# A nanobody against a helix-turn-helix protein from Nostocales

A surface that mixes opposite charges with exposed hydrophobic groups poses an awkward chemical problem. A binder must cover the nonpolar atoms without stranding the polar ones, which lose their water as the interface closes. The site studied here, on a helix-turn-helix domain-containing protein from Nostocales, presented such a mixture across helices and loops.

Target sequence: MKLNSLGYSARPTLDNYSCQEIAQVLQLNFSTVTRWVKRGWLKATRRSARHYQIRRWHLKQFFENPPQSIKKRIAALDTEAINYLLGRKA

Starting nanobody (VHH) sequence: QVQLVESGGGLVQAGDSLRLSCAASGRTSILYAVAWFRQAPGKEREFVAAIQWNKGTTYYADSVRGRFTISKDNAKNTVNLRMNSLKSEDTAIYYCAATLLPSRRGVSNPSEYDYWGQGTQVTVSS

Folding the sequences together gives this model.
Amino acid sequence: MKLNSLGYSARPTLDNYSCQEIAQVLQLNFSTVTRWVKRGWLKATRRSARHYQIRRWHLKQFFENPPQSIKKRIAALDTEAINYLLGRKA
Amino acid sequence: QVQLVESGGGLVQAGDSLRLSCAASGRTSILYAVAWFRQAPGKEREFVAAIQWNKGTTYYADSVRGRFTISKDNAKNTVNLRMNSLKSEDTAIYYCAATLLPSRRGVSNPSEYDYWGQGTQVTVSS
Repeated sequence: MKLNSLGYSARPTLDNYSCQEIAQVLQLNFSTVTRWVKRGWLKATRRSARHYQIRRWHLKQFFENPPQSIKKRIAALDTEAINYLLGRKA
Repeated sequence: QVQLVESGGGLVQAGDSLRLSCAASGRTSILYAVAWFRQAPGKEREFVAAIQWNKGTTYYADSVRGRFTISKDNAKNTVNLRMNSLKSEDTAIYYCAATLLPSRRGVSNPSEYDYWGQGTQVTVSS
């Protein structure tokens, strides 16, 4: 069990995210994240009509090699928020 | 990179009211929810109440429902816990906690929270 900066248990790093979770952490509209999935840029498994499961590994690949059309937009995202999603400590 | 500092604890008599505050600083724009937990000597950490940072939806443990009120002061980036009709059983260290993600295992599960304050003591004498 990992401890946070004040000596309490830290939340385990998640292996998968929903589009809602990604949008919440990145402070983006839900529709922006679902667009990345629907265009095939962000790989995901469809769990139902409106729910996708995004593996952390695929999210990492997306942030590291974004499509050229959104490369500047991805580069402008909050680095701390990206690190949180990817399980990286500051 | 969110820091939480609790204040407002103290010694009170049964039946009294007390107001705890949790000041959030740092990257507060990415917060999803803030909660209060408490821990009495020799007992496990217990959920008290939670509030969603932006939506304002509130949650309460059964043991405090109707007596405690959680609220957020948007101007000050603080979350307050007003505790009415205090009982000796409410004696504990009260901790503020925060998460960036919607709950997967329940808002009452302390493993859902990434950031924790140092705690403030509340002691209710009979």

Residues are numbered sequentially along each chain, not by an antibody scheme. All structures, and all verdicts on whether binding rose, fell or held steady, came from computation rather than measurement. Each variant was made from the running best and compared with it, beginning with the starting nanobody, for which no reliable binding orientation was predicted.

## The CDR3 loop

The first mutation, Leu101 to Val in the nanobody's CDR3, ranked worse than the start. Valine is hydrophobic like leucine but shorter, and branches nearer the backbone. Neither design could be placed reliably on the target, so no contact could account for the difference.

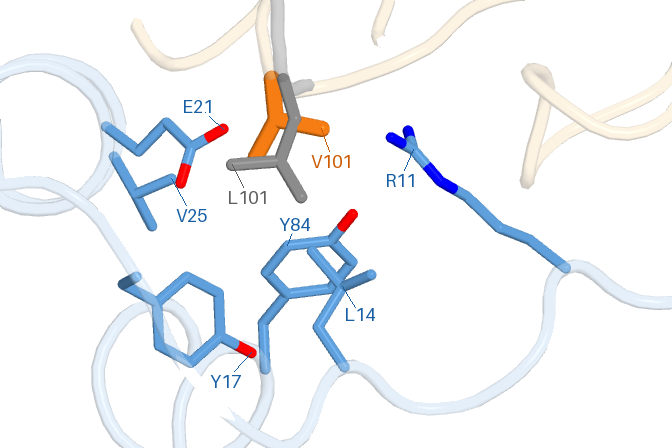
Leu101 to Val near target Arg11, Glu21 and Tyr84, with the old side chain in gray, the new one in orange and target residues in blue. Each close-up shows one of several predicted models, with close polar atoms joined by dashes; the text counts only contacts that most of the models share.

Leu101 to Gln also came out behind in the prediction. This mutation kept a similar bulk but introduced a polar amide. The complex remained uncertain, and neither replacement for leucine was retained.

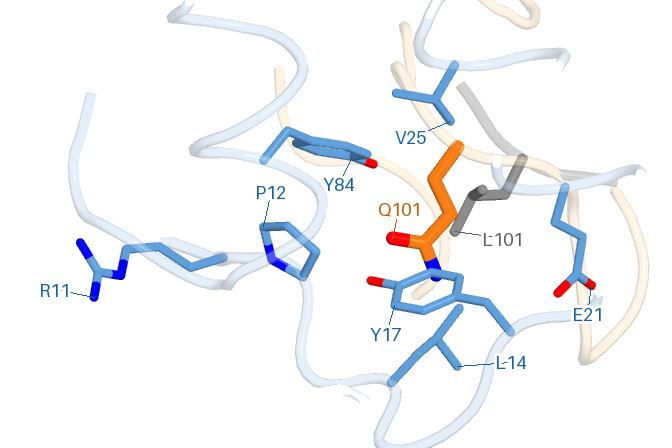
Leu101 to Gln, with target Arg11, Tyr17, Glu21 and Tyr84.

Arg104 to Ser, further along CDR3, was computed to be unfavorable. A long, positively charged side chain gave way to a short, neutral one, again without a dependable model to show what had been lost.

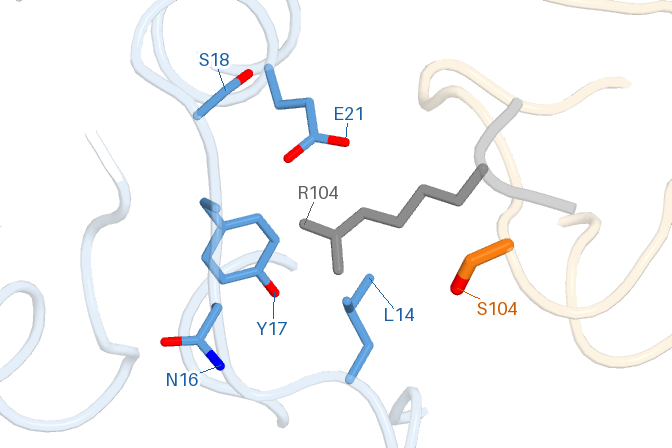
Arg104 to Ser, with target Asn16, Tyr17 and Glu21.

Tyr113 to Ile, near the end of CDR3, ranked far better and became the running best. The nanobody now had a well-defined position, in which the backbone of Ile113 hydrogen-bonded to the backbone of target Arg11. Since that bond involved no side-chain atoms, isoleucine probably acted indirectly, perhaps because its β-branching favors an extended main chain suited to such pairing.

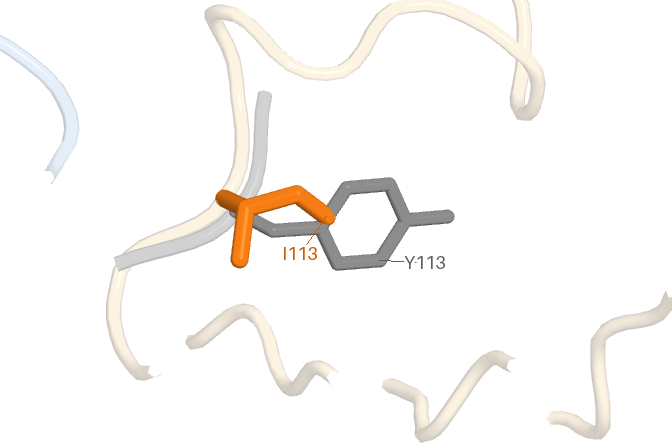
Tyr113 to Ile, with no target residue near enough to be drawn.

Leu101 to Asn together with Pro102 to Arg was predicted to weaken binding greatly. In the running best, Leu101 lay against target Arg11, Glu21, Val25 and Tyr84, while Pro102 only grazed Glu21. The variant had no reliable placement. Lost hydrophobic packing and a loosened loop were both plausible causes, but the two mutations could not be separated.

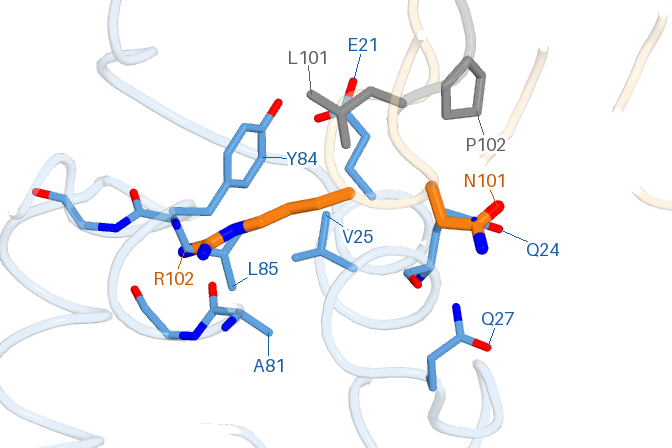
Leu101 to Asn and Pro102 to Arg, laid onto the earlier design's pose near target Glu21, Val25 and Tyr84.

Ser111 to Asp left computed binding about the same and was not kept. Both residues only brushed target Arg11 and Pro12. The new carboxylate formed no salt bridge with the arginine, suggesting that proximity to an opposite charge was of little use without suitable geometry.

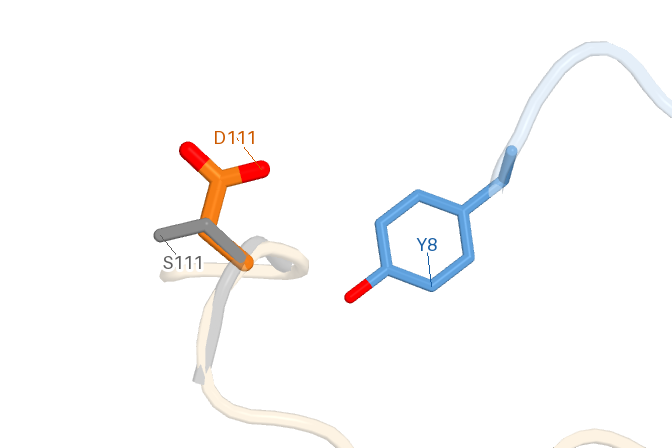
Ser111 to Asp, with target Tyr8.

## The target's charged residues

Arg27 to Asn in CDR1, combined with Ser103 to Pro in CDR3, came out ahead in the prediction, and both were carried forward. Arg27 had formed salt bridges with target Asp78 and Glu80. Asn27 reached the same residues through hydrogen bonds and still rested against Glu80. Position 103 had no lasting target contact in either form, although proline may have stiffened the loop. A hydrogen bond from the nanobody's Arg45 to the backbone of target Leu6 also disappeared. This variant alone could not assign the gain to either mutation.

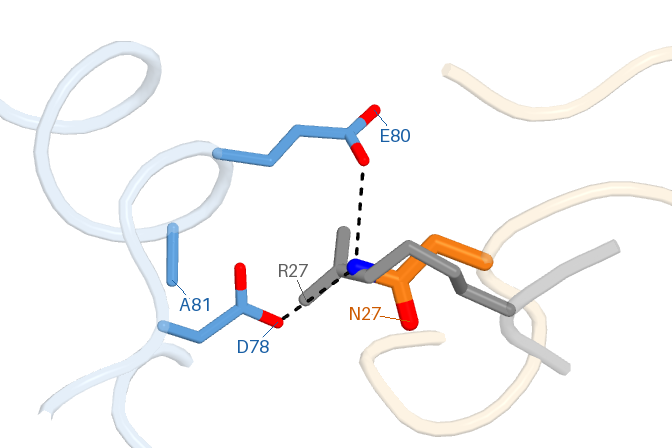
Arg27 to Asn, with target Asp78, Glu80 and Ala81.

With Asp114 to Thr in CDR3, computed binding went down sharply. The aspartate had formed a salt bridge with target Arg11 and had both hydrogen-bonded to and leaned against Tyr84, joining two parts of the target that are distant in sequence. Neutral, branched threonine presumably could not fill that role, and the complex became poorly defined.

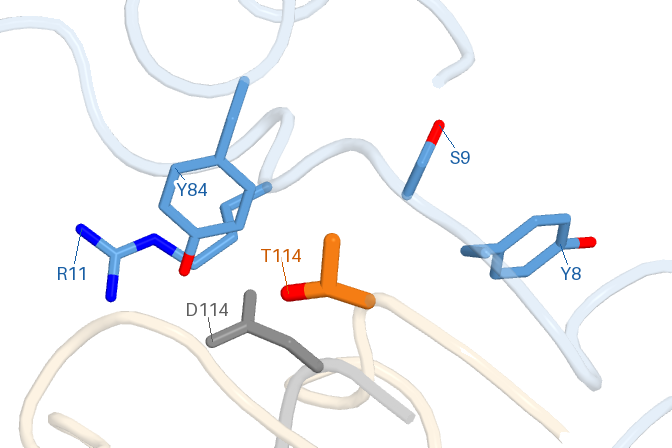
Asp114 to Thr, with target Tyr8, Ser9, Arg11 and Tyr84.

Leu101 to Gly ranked far worse. It removed the side chain that had fitted among target Arg11, Glu21, Val25 and Tyr84, and no trustworthy arrangement remained. Glycine would both vacate that space and make CDR3 more flexible. Together with the valine and glutamine variants, this suggested a need for both size and nonpolar character.

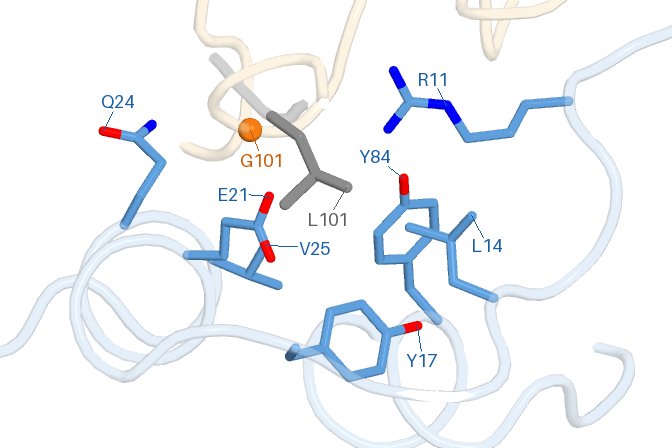
Leu101 to Gly, laid onto the earlier design's pose among target Arg11, Glu21, Val25 and Tyr84.

Thr99 to Arg, at the beginning of CDR3, was computed to be favorable and became the running best. Threonine had made only glancing contact with target Arg11, whereas arginine brought a like charge close to it, which would ordinarily be repulsive.

The neighboring contacts also shifted. The nanobody's Glu112 exchanged a backbone hydrogen bond to Arg11 for a salt bridge and close packing, while Asp114 lost its salt bridge to Arg11 but settled against it. Leu101 no longer rested on target Val25. The gain may have come from this rearrangement, since the contact made by Arg99 itself did not explain it.

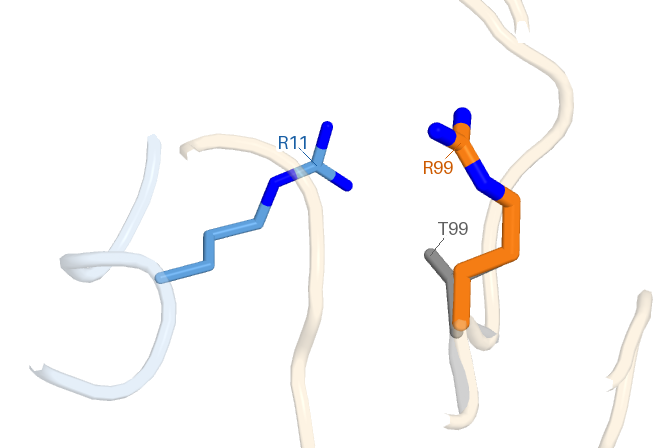
Thr99 to Arg, with target Arg11.

Returning Ile113 to Tyr put the variant far behind in the prediction. The backbone hydrogen bond to target Arg11 gave way to a marginal contact, and the return of Asp114's salt bridge with Arg11 did not compensate. Isoleucine had now been strongly preferred in two backgrounds, supporting the inference that it helped to position the main chain.

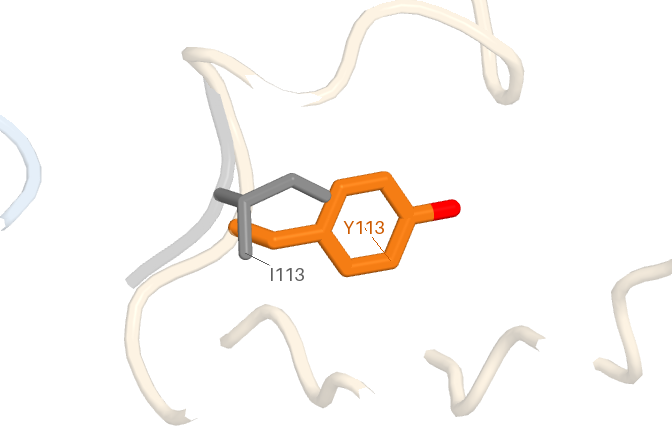
Ile113 to Tyr, with no target residue within drawing distance.

## CDR1, CDR3 and the target's helices

Asn27 to Arg with Tyr32 to Phe, both in CDR1, ranked worse. Arginine restored the salt bridges to target Asp78 and Glu80 in place of hydrogen bonds, and phenylalanine lay against target Gln24 as tyrosine had. Elsewhere, the nanobody's Asp114 lost its packing against Arg11. The cost of removing the tyrosine hydroxyl could not be distinguished from that of changing position 27.

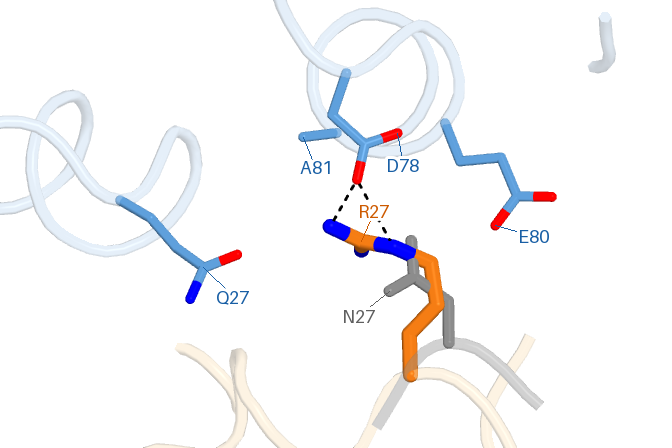
Asn27 to Arg, with target Gln27, Asp78, Glu80 and Ala81.

Ile30 to Gln in CDR1 was predicted to weaken binding. Isoleucine had lightly touched target Gln24, Val25, Gln27, Asp78 and Ala81. The variant gained a backbone-mediated hydrogen bond to Gln24 and firmer contact with Ala81. In CDR3, Glu112 regained its backbone hydrogen bond to target Arg11, while Asp114 ceased to lie against that residue. The added bonds brought no net benefit, possibly because the longer side chain altered how the nanobody sat.

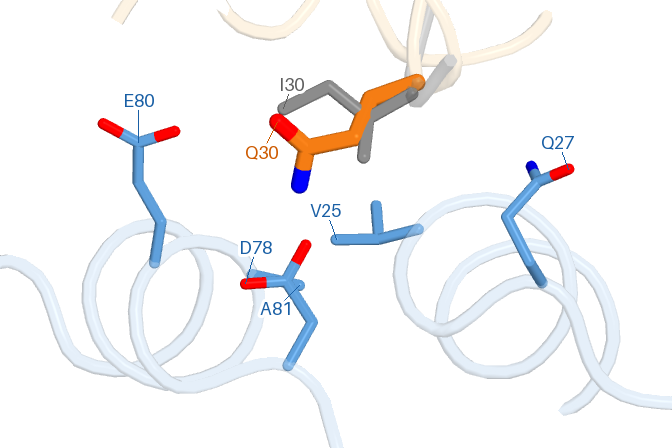
Ile30 to Gln, with target Val25, Gln27, Asp78 and Ala81.

Tyr32 to Leu was computed to be strongly unfavorable. Tyrosine had rested on target Gln24, and with leucine the nanobody could no longer be positioned with confidence. Because phenylalanine had preserved that contact, a flat aromatic ring probably suited the glutamine, or supported CDR1, in a way that a branched aliphatic group could not.

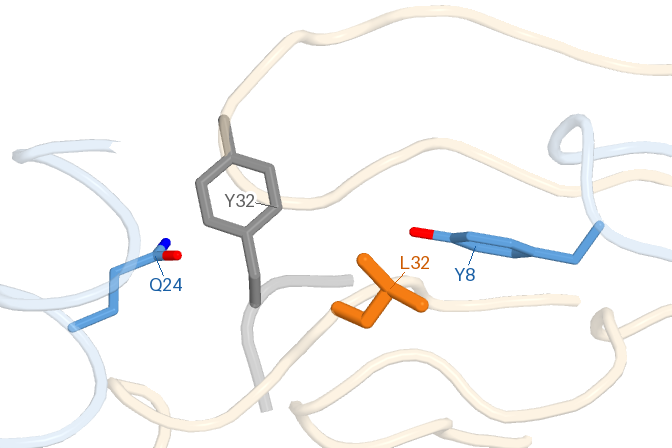
Tyr32 to Leu, with target Tyr8 and Gln24.

Asn27 to Arg, this time alone, lowered computed binding. Once again, salt bridges replaced the hydrogen bonds to target Asp78 and Glu80, with the packing on Glu80 unchanged. This isolated a preference for asparagine and suggested that it had contributed to the earlier gain alongside Pro103. A compact amide may satisfy these carboxylates at a lower cost in desolvation and side-chain ordering than a long arginine.

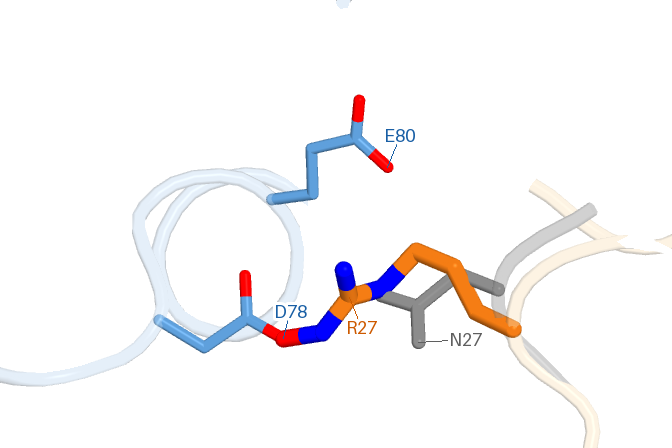
Asn27 to Arg, with target Asp78 and Glu80.

Leu101 to His came out far behind in the prediction. Leucine was by then nestled against target Tyr17, Glu21 and Tyr84, whereas the histidine variant had no well-defined position. A rigid, polar ring was apparently a poor fit for this space. Every replacement tried here had been smaller, more polar or both, and none matched leucine.

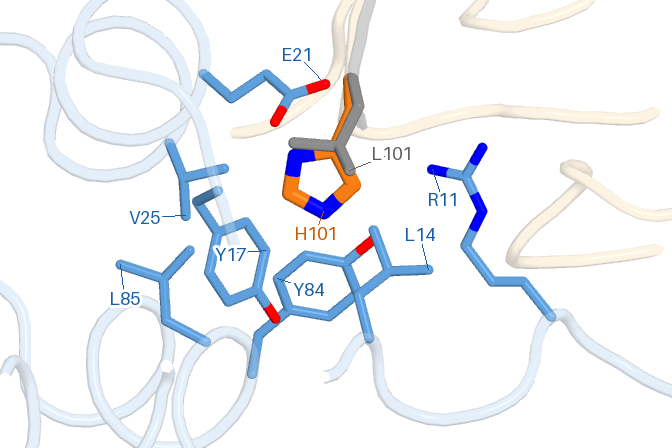
Leu101 to His, laid onto the earlier design's pose near target Tyr17, Glu21 and Tyr84.

Ile30 to Trp ranked worse. In place of isoleucine's light contacts, tryptophan pressed against target Gln27, Glu80, Ala81 and Tyr84, and a backbone-mediated hydrogen bond to Gln24 appeared. As with glutamine, more extensive contact did not help. The contacts gave no clear reason, although both longer side chains may have crowded a position better suited to a compact one.

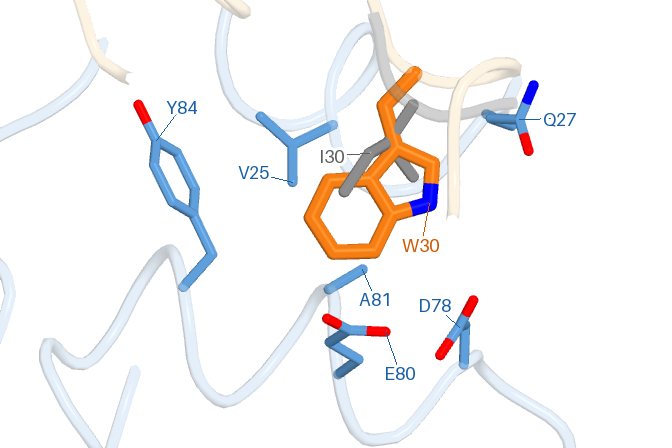
Ile30 to Trp, with target Gln27, Glu80, Ala81 and Tyr84.

Ser29 to Arg in CDR1 was predicted to strengthen binding and was adopted. Serine had only skimmed target Gln27, while arginine reached Asp78 and formed a salt bridge. Unlike arginine at position 27, it added a charged partner while leaving Asn27's hydrogen bonds in place, which probably explained the different outcomes.

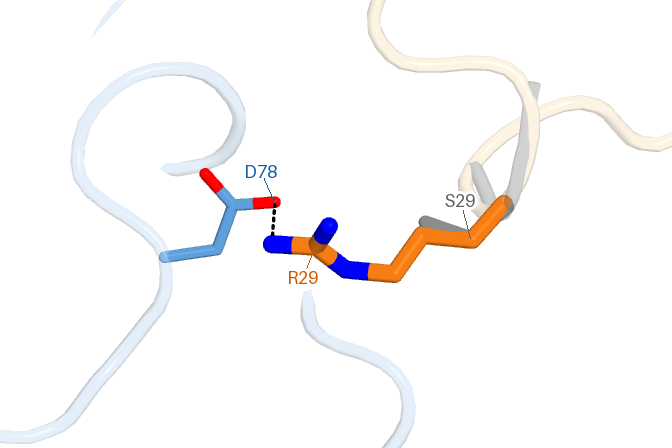
Ser29 to Arg, with target Asp78.

Arg104 to Pro in CDR3 caused a large drop in computed binding. Arginine had formed a salt bridge with target Glu21 and a hydrogen bond to the backbone of Asn16. Proline could supply neither, and the modelled complex became unreliable. Proline may also have distorted the loop, but the earlier decline with serine pointed to a role for the arginine side chain itself.

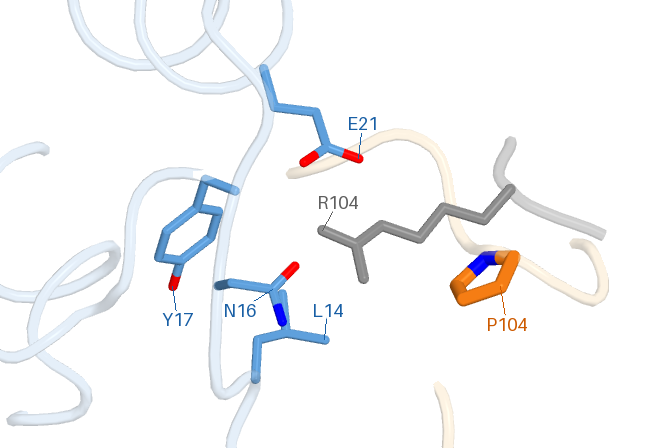
Arg104 to Pro, with target Asn16, Tyr17 and Glu21.

## The assembled interface

The best design overall carried Arg27 to Asn, Ser29 to Arg, Thr99 to Arg, Ser103 to Pro and Tyr113 to Ile. It ranked far better than the start, and its interface was predicted with confidence.

Final nanobody sequence: QVQLVESGGGLVQAGDSLRLSCAASGNTRILYAVAWFRQAPGKEREFVAAIQWNKGTTYYADSVRGRFTISKDNAKNTVNLRMNSLKSEDTAIYYCAARLLPPRRGVSNPSEIDYWGQGTQVTVSS

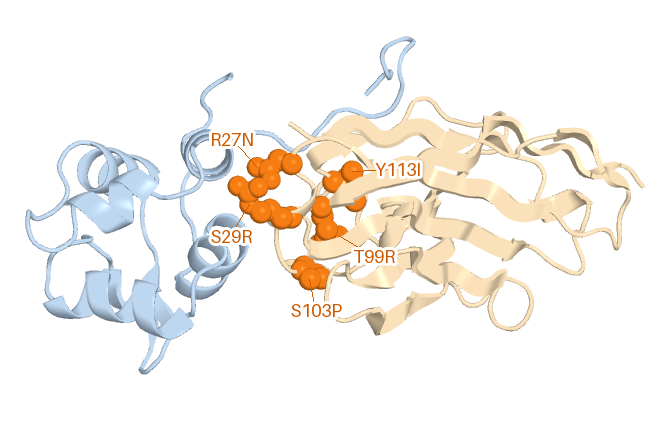
The final complex, with the target in pale blue, the nanobody in pale orange and the side chains that differ from the start as orange spheres.

CDR3 supplied much of the modelled interface, including contacts that were never varied, those of Leu100 with target Tyr84 and Pro110 with target Tyr8. The framework contributed as well. Its Arg45 and Trp116 lay against Tyr8, Trp116 hydrogen-bonded to the backbone of target Ser9, and Gln1 made a backbone-mediated hydrogen bond with target Glu80.

In CDR3, the predictions favored leucine at 101 against target Tyr17, Glu21 and Tyr84, and arginine at 104 to reach Glu21 and the Asn16 backbone. Around target Arg11, they favored isoleucine at 113 with its main-chain hydrogen bond, flanked by the salt bridge of Glu112 and by Asp114, which also engaged Tyr84. Arginine was preferred at 99, probably for indirect reasons, while the contribution of Pro103 was never isolated. In CDR1, they favored a short amide at 27 and an arginine at 29 facing the target's acidic Asp78 and Glu80 patch, compact isoleucine at 30, and tyrosine at 32 against Gln24.

The predictions argued against smaller or more polar residues at 101, removal of the charge at 104 or 114, tyrosine at 113, arginine at 27, longer side chains at 30 and loss of the ring at 32. An extra salt bridge or a broader contact was not in itself enough to improve computed binding.